# Tuning a minibinder against a PilZ domain, side chain by side chain

The starting design is an 86-residue helical minibinder set against a PilZ domain-containing protein from Myxococcota.

Target sequence: MADNRRTSTRHEVDIAARIKVGAEPEDCRIGNLSMGGAFMMMRRLPMGERVTVYFRLPTHDSEIEAVGTIRWSTDQGVGVQFDGLRARETWALGKYLESLPSAP

Starting binder sequence: MSDEERYRRFQKAYDAGALEMMRINFAPEAEQTPEERAILAANARLYRAIAERRSLEEVREALKEFIEALKPVLSPEVIKKMEEAL

The predicted pose of the binder on its target:
Amino acid sequence: MADNRRTSTRHEVDIAARIKVGAEPEDCRIGNLSMGGAFMMMRRLPMGERVTVYFRLPTHDSEIEAVGTIRWSTDQGVGVQFDGLRARETWALGKYLESLPSAP
Amino acid sequence: MSDEERYRRFQKAYDAGALEMMRINFAPEAEQTPEERAILAANARLYRAIAERRSLEEVREALKEFIEALKPVLSPEVIKKMEEAL
């Protein structure tokens, strides 16, 4: 296929989430979501830290549990790159993102 | 300008670049391109240098490297803002 456009499209969202950095998960909000990661609106976290993000999509009953790594960290939030999602979670996330109006 | 003020300016420059990169949603690929790898390496180096309070010269050099890595990707306005911290 001649189409090699890299989508940098993000989907602005406001989803309640939790992020586990240590023993107990912390509450936060997802402000930007894609198949490969999320912008978590919260305090700064250490670069490279391995985390688990828990969130529930409006279109799906079960909570998604996504393991990832902190790739960006600012005083306004952190960017998590998902290591990979299970097939069911990938499907659910894909369906949700396809339903959003920002998809080209 | 005090050392603390200099670290604050470096941190602010890092945050400006990182926030804009998060807007782009630097998506993972099966293989990272050399450009993507360089961006992530520069990002980690600068973040660590600031967090560990490494010498101001080391932090400044890390910021230069980060800015150069981001120039092909970010708008000239964001780049210019980050450069003000040097």
């Amino acid at each position: 296929m001649a189409d090699n456009r890299r989508t940098s499209t993000r989907h602005e969202v406001d989803i309640a989430a939790r992020i586990k950095v240590g023993a107990e998960p912390e509450d936060c909000r997802i402000g930007n979501l894609s198949m490969g990661g999320a912008f978590m609106m919260m305090r700064r976290l250490p670069m490279g830290e391995r985390v688990t993000v828990y969130f529930r999509l409006p279109t799906h009953d079960s909570e998604i549990e996504a393991v990832g790594t902190i790739r960006w960290s600012t005083d306004q939030g952190v960017g998590v790159q998902f290591d990979g999602l299970r097939a069911r979670e990938t499907w659910a996330l894909g369906k949700y993102l396809e339903s959003l109006p920002s998809a080209p | 300008m005090s050392d603390e003020e200099r670290y604050r300016r470096f941190q602010k420059a890092y945050d400006a670049g990182a926030l804009e990169m998060m807007r782009i949603n630097f998506a993972p690929e099966a293989e990272q391109t050399p450009e993507e790898r360089a961006i992530l390496a520069a990002n980690a180096r600068l973040y660590r240098a600031i967090a560990e309070r490494r010498s101001l010269e080391e932090v400044r050099e890390a910021l230069k490297e980060f800015i150069e890595a981001l120039k092909p990707v970010l708008s000239p306005e964001v780049i210019k803002k980050m450069e003000e911290a040097l």

All structures and binding effects described here are computed predictions, with no laboratory measurement behind them.

The binder gathers around target Trp72, which lies on a strand. Binder Ala18, Met21 and Met22 reach it from helix 1, Phe26 from the following loop, Ile39, Leu40 and Asn43 from helix 2, and Phe66 from helix 3. Nearby, binder Gln11, Asp15 and Tyr47 meet target Arg44, while the binder loop runs past target Arg6 and Arg10.

Each variant is built on, and compared with, the best design so far, called the reference. Mutations always refer to the binder.

## Helix 2 and the target loop around Leu45

Y47K replaces a helix 2 tyrosine that rests against target Arg44, Met47 and Ser73 and hydrogen-bonds to the backbone of target Leu45. The predicted effect on binding is strongly detrimental, and the mutation is dropped. The variant cannot be placed reliably, so its contacts are unknown. A flexible lysine probably replaces the ring poorly, and it brings positive charge near target Arg44.

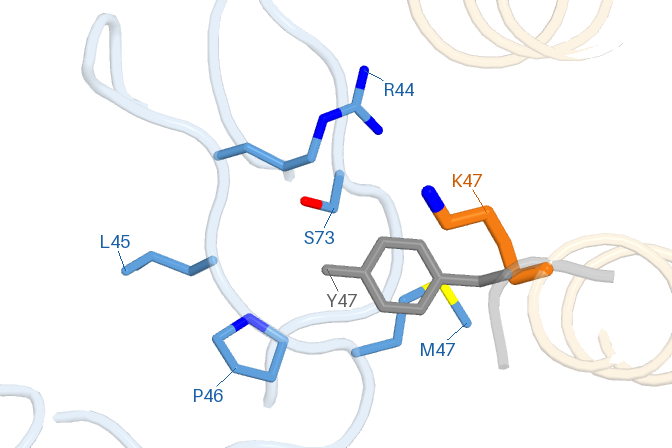
Y47K is shown with the old side chain in gray, the new one in orange, and target Arg44, Leu45, Met47 and Ser73 in blue. The close-ups each come from a single predicted structure, whose polar contacts are dashed; only those that persist from model to model count as bonds in the text.

R23N+Y47H changes the same tyrosine along with binder Arg23, a helix 1 residue that only grazes target Arg10 and Asn32. When modeled, this variant underperforms the reference by a wide margin. Binder Asn23 still brushes target Arg10, and binder Pro28 leaves target Gln81. Binder His47 keeps the packing against target Met47 and Ser73 but loses the Arg44 contact and the Leu45 bond, perhaps because its smaller ring lacks tyrosine's reach.

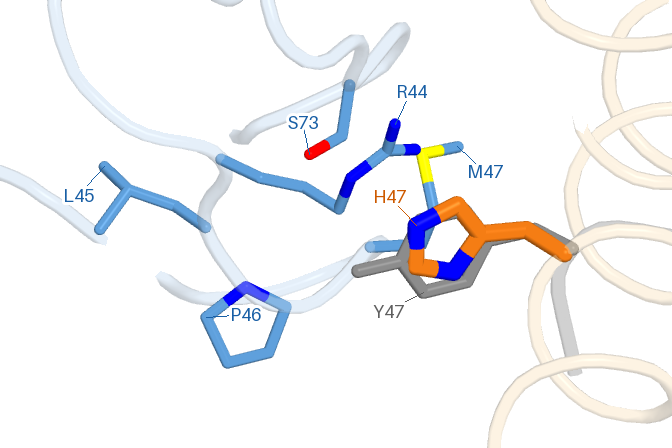
Y47H is shown beside target Arg44, Leu45, Met47 and Ser73.

E29D+Y47I makes the tyrosine aliphatic and shortens binder Glu29, a loop residue that packs and forms a salt bridge with target Arg6. The modeled pair appears to impair binding. Binder Asp29 preserves those interactions, while Ile47, like histidine, retains only target Met47 and Ser73. Binder Asp15 gains a hydrogen bond to the target Asp75 backbone, but binder Pro28 and Ile39 lose their packing. The missing tyrosine hydroxyl is again a plausible cost, although neither paired variant isolates it.

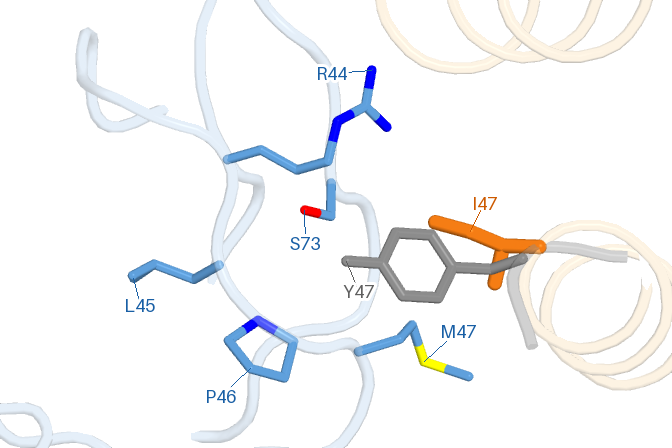
Y47I is drawn with target Arg44, Leu45, Met47 and Ser73.

## The binder loop and its flanking helices

R23Q+I39Y alters the lightly engaged binder Arg23 and enlarges Ile39, which leans on target Trp72. Following these mutations, the binder is expected to bind less tightly. Its Tyr39 still meets that tryptophan, and its Gln23 backbone hydrogen-bonds to target Asn32. The binder also shifts: Phe26 and Ala27 gain contacts, while Pro28 loses target Gln81 and binder Glu36 loses a salt bridge to target Arg6. The bulkier tyrosine may drive this move, but either mutation could contribute.

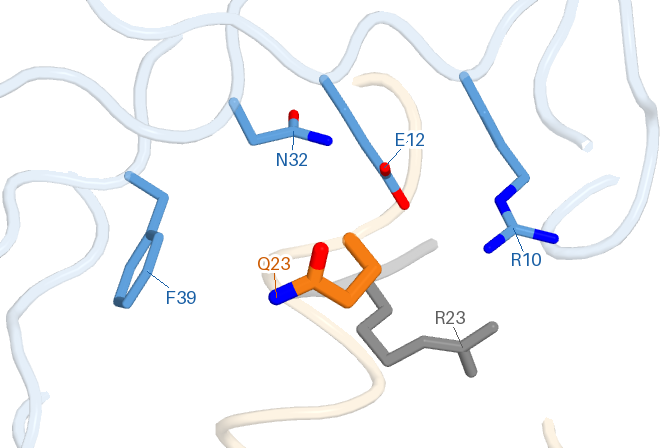
R23Q appears with target Arg10, Glu12, Asn32 and Phe39.

A27E+I39V adds charge at binder Ala27, a loop residue with no stable target contact, and trims the isoleucine facing target Trp72. With both introduced, predicted affinity holds about steady, and the reference is unchanged. Binder Glu27 hydrogen-bonds to target Ser34, binder Val39 only skims target Trp72, and binder Pro28 loses its packing. A gain and a loss may cancel, or both may matter little.

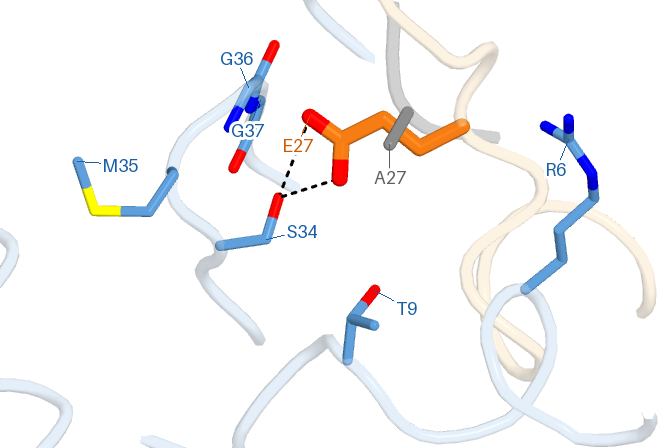
A27E is shown near target Arg6, Thr9, Ser34 and Gly36.

I24P puts proline at a binder loop position with no lasting target contact. After this mutation, the binder is predicted to hold the target more loosely than the reference does. The proline brushes target Arg10, while binder Pro28 and Glu36 lose their respective partners, target Gln81 and Arg6. Proline restricts the backbone and removes an amide hydrogen, so it may disturb the positioning of other residues.

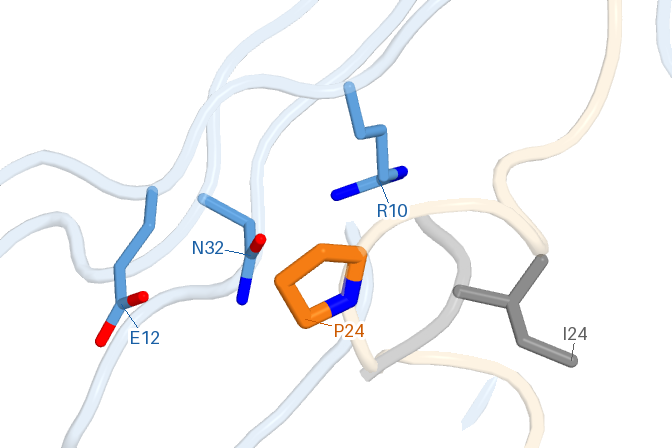
I24P is shown with target Arg10, Glu12 and Asn32, with the old binder overlaid on the new pose.

## Helix 1 against the target strands

M21L exchanges a helix 1 methionine lying against target Trp72 for a similarly sized hydrophobic residue. The computed effect on binding is detrimental. Leucine still contacts the tryptophan, but binder Tyr14 loses its hydrogen bond to target Ser73, and binder Ala18 and Leu19 come off target Trp72 and Thr74, respectively. The branched side chain probably fits less easily than flexible methionine, unsettling its neighbors along the helix.

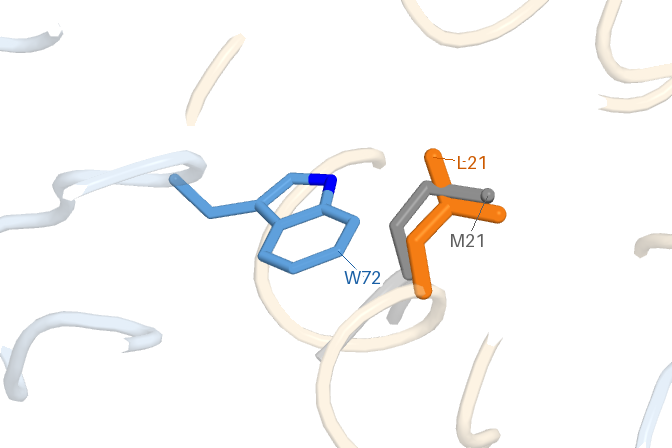
M21L is drawn beside target Trp72.

L19F+R23K enlarges binder Leu19, which sits against target Phe39, Thr74 and Gln76, and keeps the positive charge at peripheral binder position 23. In the prediction, this variant falls far short of the reference. Binder Lys23 makes the same glancing contacts as arginine. Binder Phe19 gives up target Thr74, which binder Met22 picks up, and the binder's Tyr14 hydrogen bond and Pro28 packing disappear. Crowding by the new ring is a reasonable suspect, though it is not tested alone.

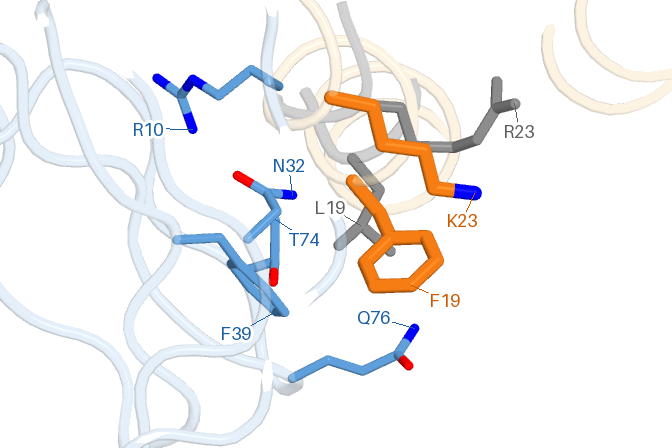
L19F+R23K appears with target Arg10, Asn32, Phe39, Thr74 and Gln76.

## Around target Arg44 and Trp72

D15G removes a helix 1 aspartate that forms a salt bridge with target Arg44, rests on target Thr74 and lies near the like-charged target Asp75. As modeled, the change appears to impair binding severely, and no dependable bound arrangement emerges. Losing the salt bridge likely outweighs any relief from repulsion, and glycine may also weaken the helix.

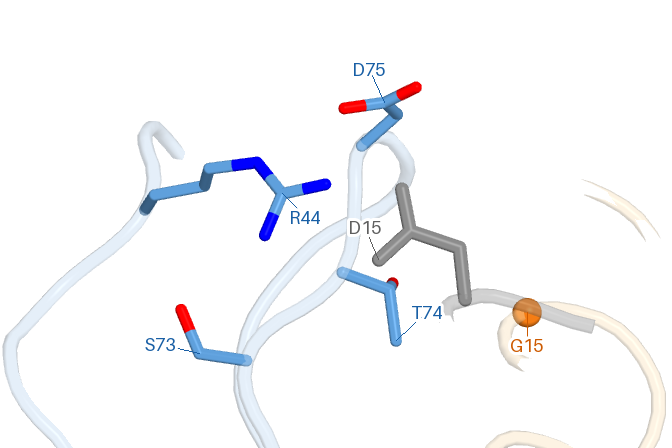
D15G is shown with target Arg44, Ser73, Thr74 and Asp75.

Y14W+F66Y changes binder Tyr14, which hydrogen-bonds from helix 1 to the target Ser73 backbone, and binder Phe66, which meets target Trp72 from helix 3. Following this pair, the binder is expected to bind far less tightly. Its placement is too uncertain for contacts to explain why. Tryptophan may fail to reproduce the hydrogen bond, or the added hydroxyl at position 66 may suit its surroundings poorly.

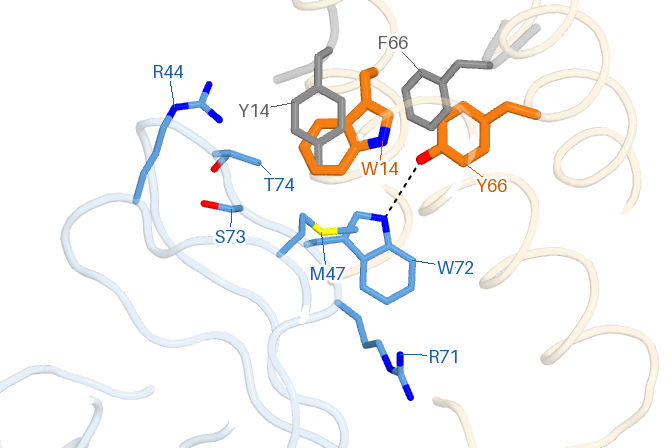
Y14W+F66Y is drawn with target Arg44, Met47, Trp72 and Ser73.

D15N keeps roughly the shape of the aspartate paired with target Arg44 but removes its charge. With asparagine introduced, predicted affinity falls sharply, and again the binder has no reliable placement. Since both glycine and this close mimic fare badly, the negative charge itself seems important.

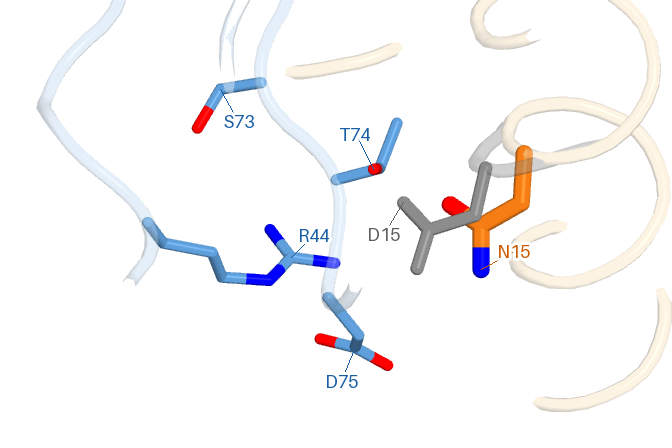
D15N appears beside target Arg44, Ser73, Thr74 and Asp75.

Q11W places a large aromatic ring on helix 1, where glutamine lies against target Arg44. After this mutation, the binder is predicted to grip the target more tightly, and the variant becomes the reference. Binder Trp11 contacts the same arginine and gains no new partner. The benefit may come from better packing, since a broad, electron-rich indole suits arginine's flat, positive guanidinium group.

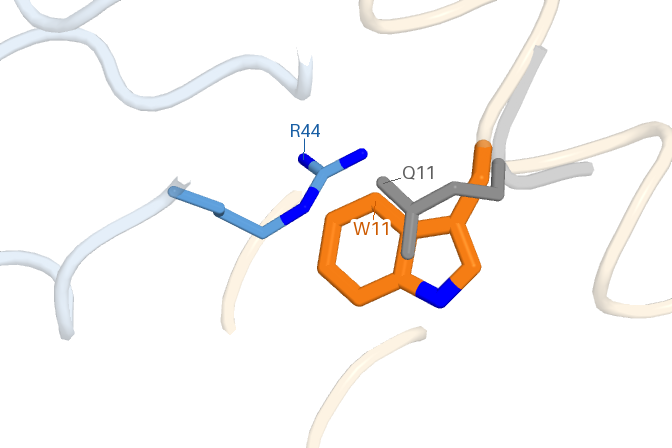
Q11W is shown next to target Arg44.

L40M, made with Q11W in place, changes a helix 2 leucine that in this reference packs only against target Trp72. The computed effect on binding is favorable, so the reference now carries Q11W+L40M. Binder Met40 spans target Arg71 and Trp72, and binder Asp15 gains a hydrogen bond to the target Asp75 backbone. Methionine's length and flexibility probably let it settle across the neighboring strand residues.

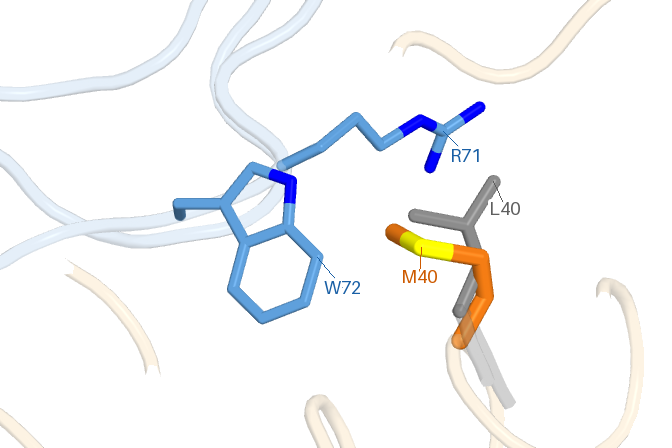
L40M is drawn with target Arg71 and Trp72.

## Polar contacts of helix 1 and the binder loop

D15N+E29I neutralizes the aspartate that engages target Arg44, Thr74 and Asp75, and replaces binder Glu29, which here rests against target Arg6. When modeled, the variant underperforms the reference and is set aside. Binder Asn15 keeps target Thr74 and hydrogen-bonds to target Asp75, but the salt bridge is gone. Binder Ile29 only grazes target Gly36 and Gln81. This fits a need for charge at binder position 15, though E29I may share the cost.

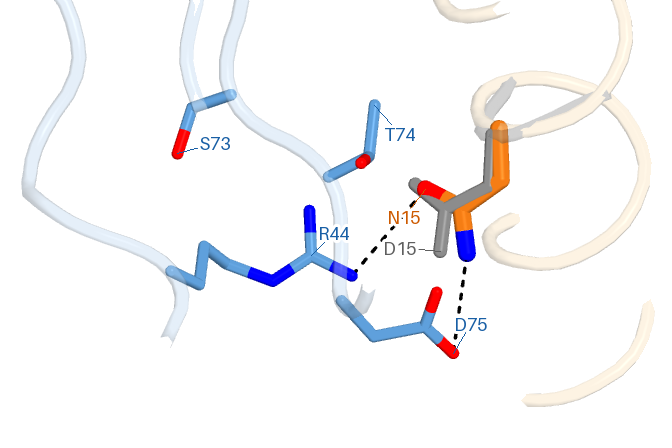
D15N is shown among target Arg44, Ser73, Thr74 and Asp75.

A27P+K64E changes the loop alanine, now lightly touching target Gly36 and Gly37, and reverses the charge of a helix 3 lysine with no stable target contact. The modeled pair appears to enhance binding, and both mutations join the reference. The binder shifts, its Pro27 skimming target Ser8 and its Glu64 still lacking a steady partner. Hydrogen bonds form from the binder Met22 backbone to target Asn32 and from binder Glu31 to target Thr7, while the binder Arg23 backbone loses its bond to target Arg10. Proline may favor a useful loop shape, and glutamate may complement the target's arginines at a distance, but their contributions cannot be separated.

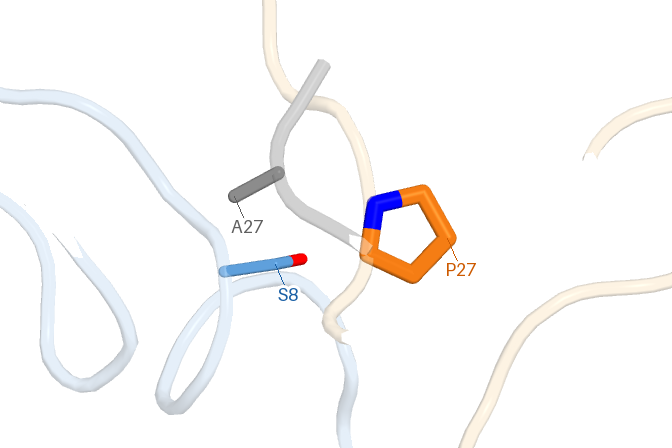
A27P is shown near target Ser8, with the old binder overlaid on the new pose.

Y14D substitutes a short acid for the helix 1 tyrosine bonded to the target Ser73 backbone. Following this mutation, the binder is expected to bind much less tightly, and the reference stands. Binder Asp14 scarcely reaches that serine. Binder Met22 loses its bond to target Asn32 and its packing against target Val78, and binder Asn43 loses its bond to the target Arg71 backbone. Tyrosine's particular shape and hydroxyl probably help seat both helices.

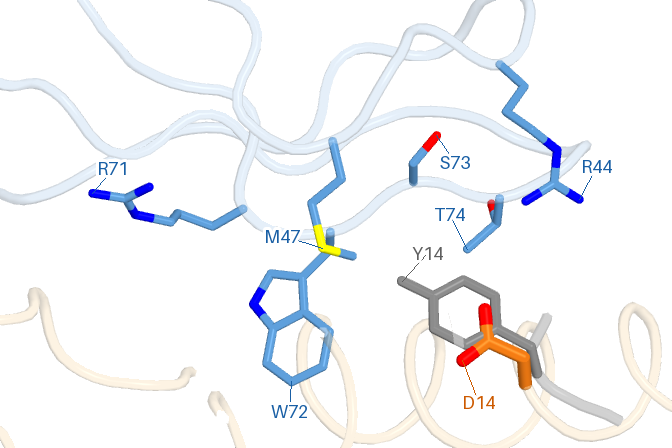
Y14D is drawn with target Arg44, Arg71, Trp72 and Ser73.

## The interface as a whole

The best design is Q11W+A27P+L40M+K64E, predicted to bind far better than the starting design.

Its sequence is: MSDEERYRRFWKAYDAGALEMMRINFPPEAEQTPEERAIMAANARLYRAIAERRSLEEVREALEEFIEALKPVLSPEVIKKMEEAL

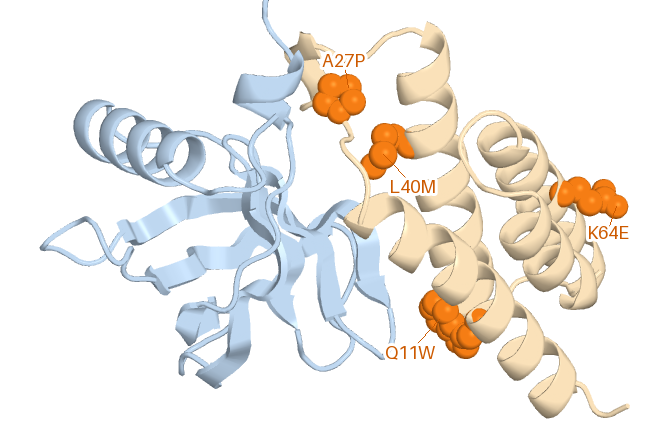
The final complex shows the target in pale blue and the binder in pale orange, with side chains that differ from the start as orange spheres.

The predictions favor a binder that surrounds target Trp72 with well-fitted, mostly hydrophobic side chains: binder Ala18, Met21, Met22, Met40 and Phe66. Methionine does better than leucine at both 21 and 40. Around this core, binder Tyr14, Asn43 and Tyr47 hydrogen-bond to the target backbone at Ser73, Arg71 and Leu45, respectively. Target Arg44 is best served by a negative charge at binder position 15 and a broad aromatic ring at 11.

The predictions argue against replacing either of those tyrosines or neutralizing binder Asp15. They also caution against aromatic bulk at binder positions 19 and 39, although that evidence comes from paired mutations. In the binder loop, the value of proline depends on its position: it is disfavored at 24 and favored at 27 when accompanied by K64E.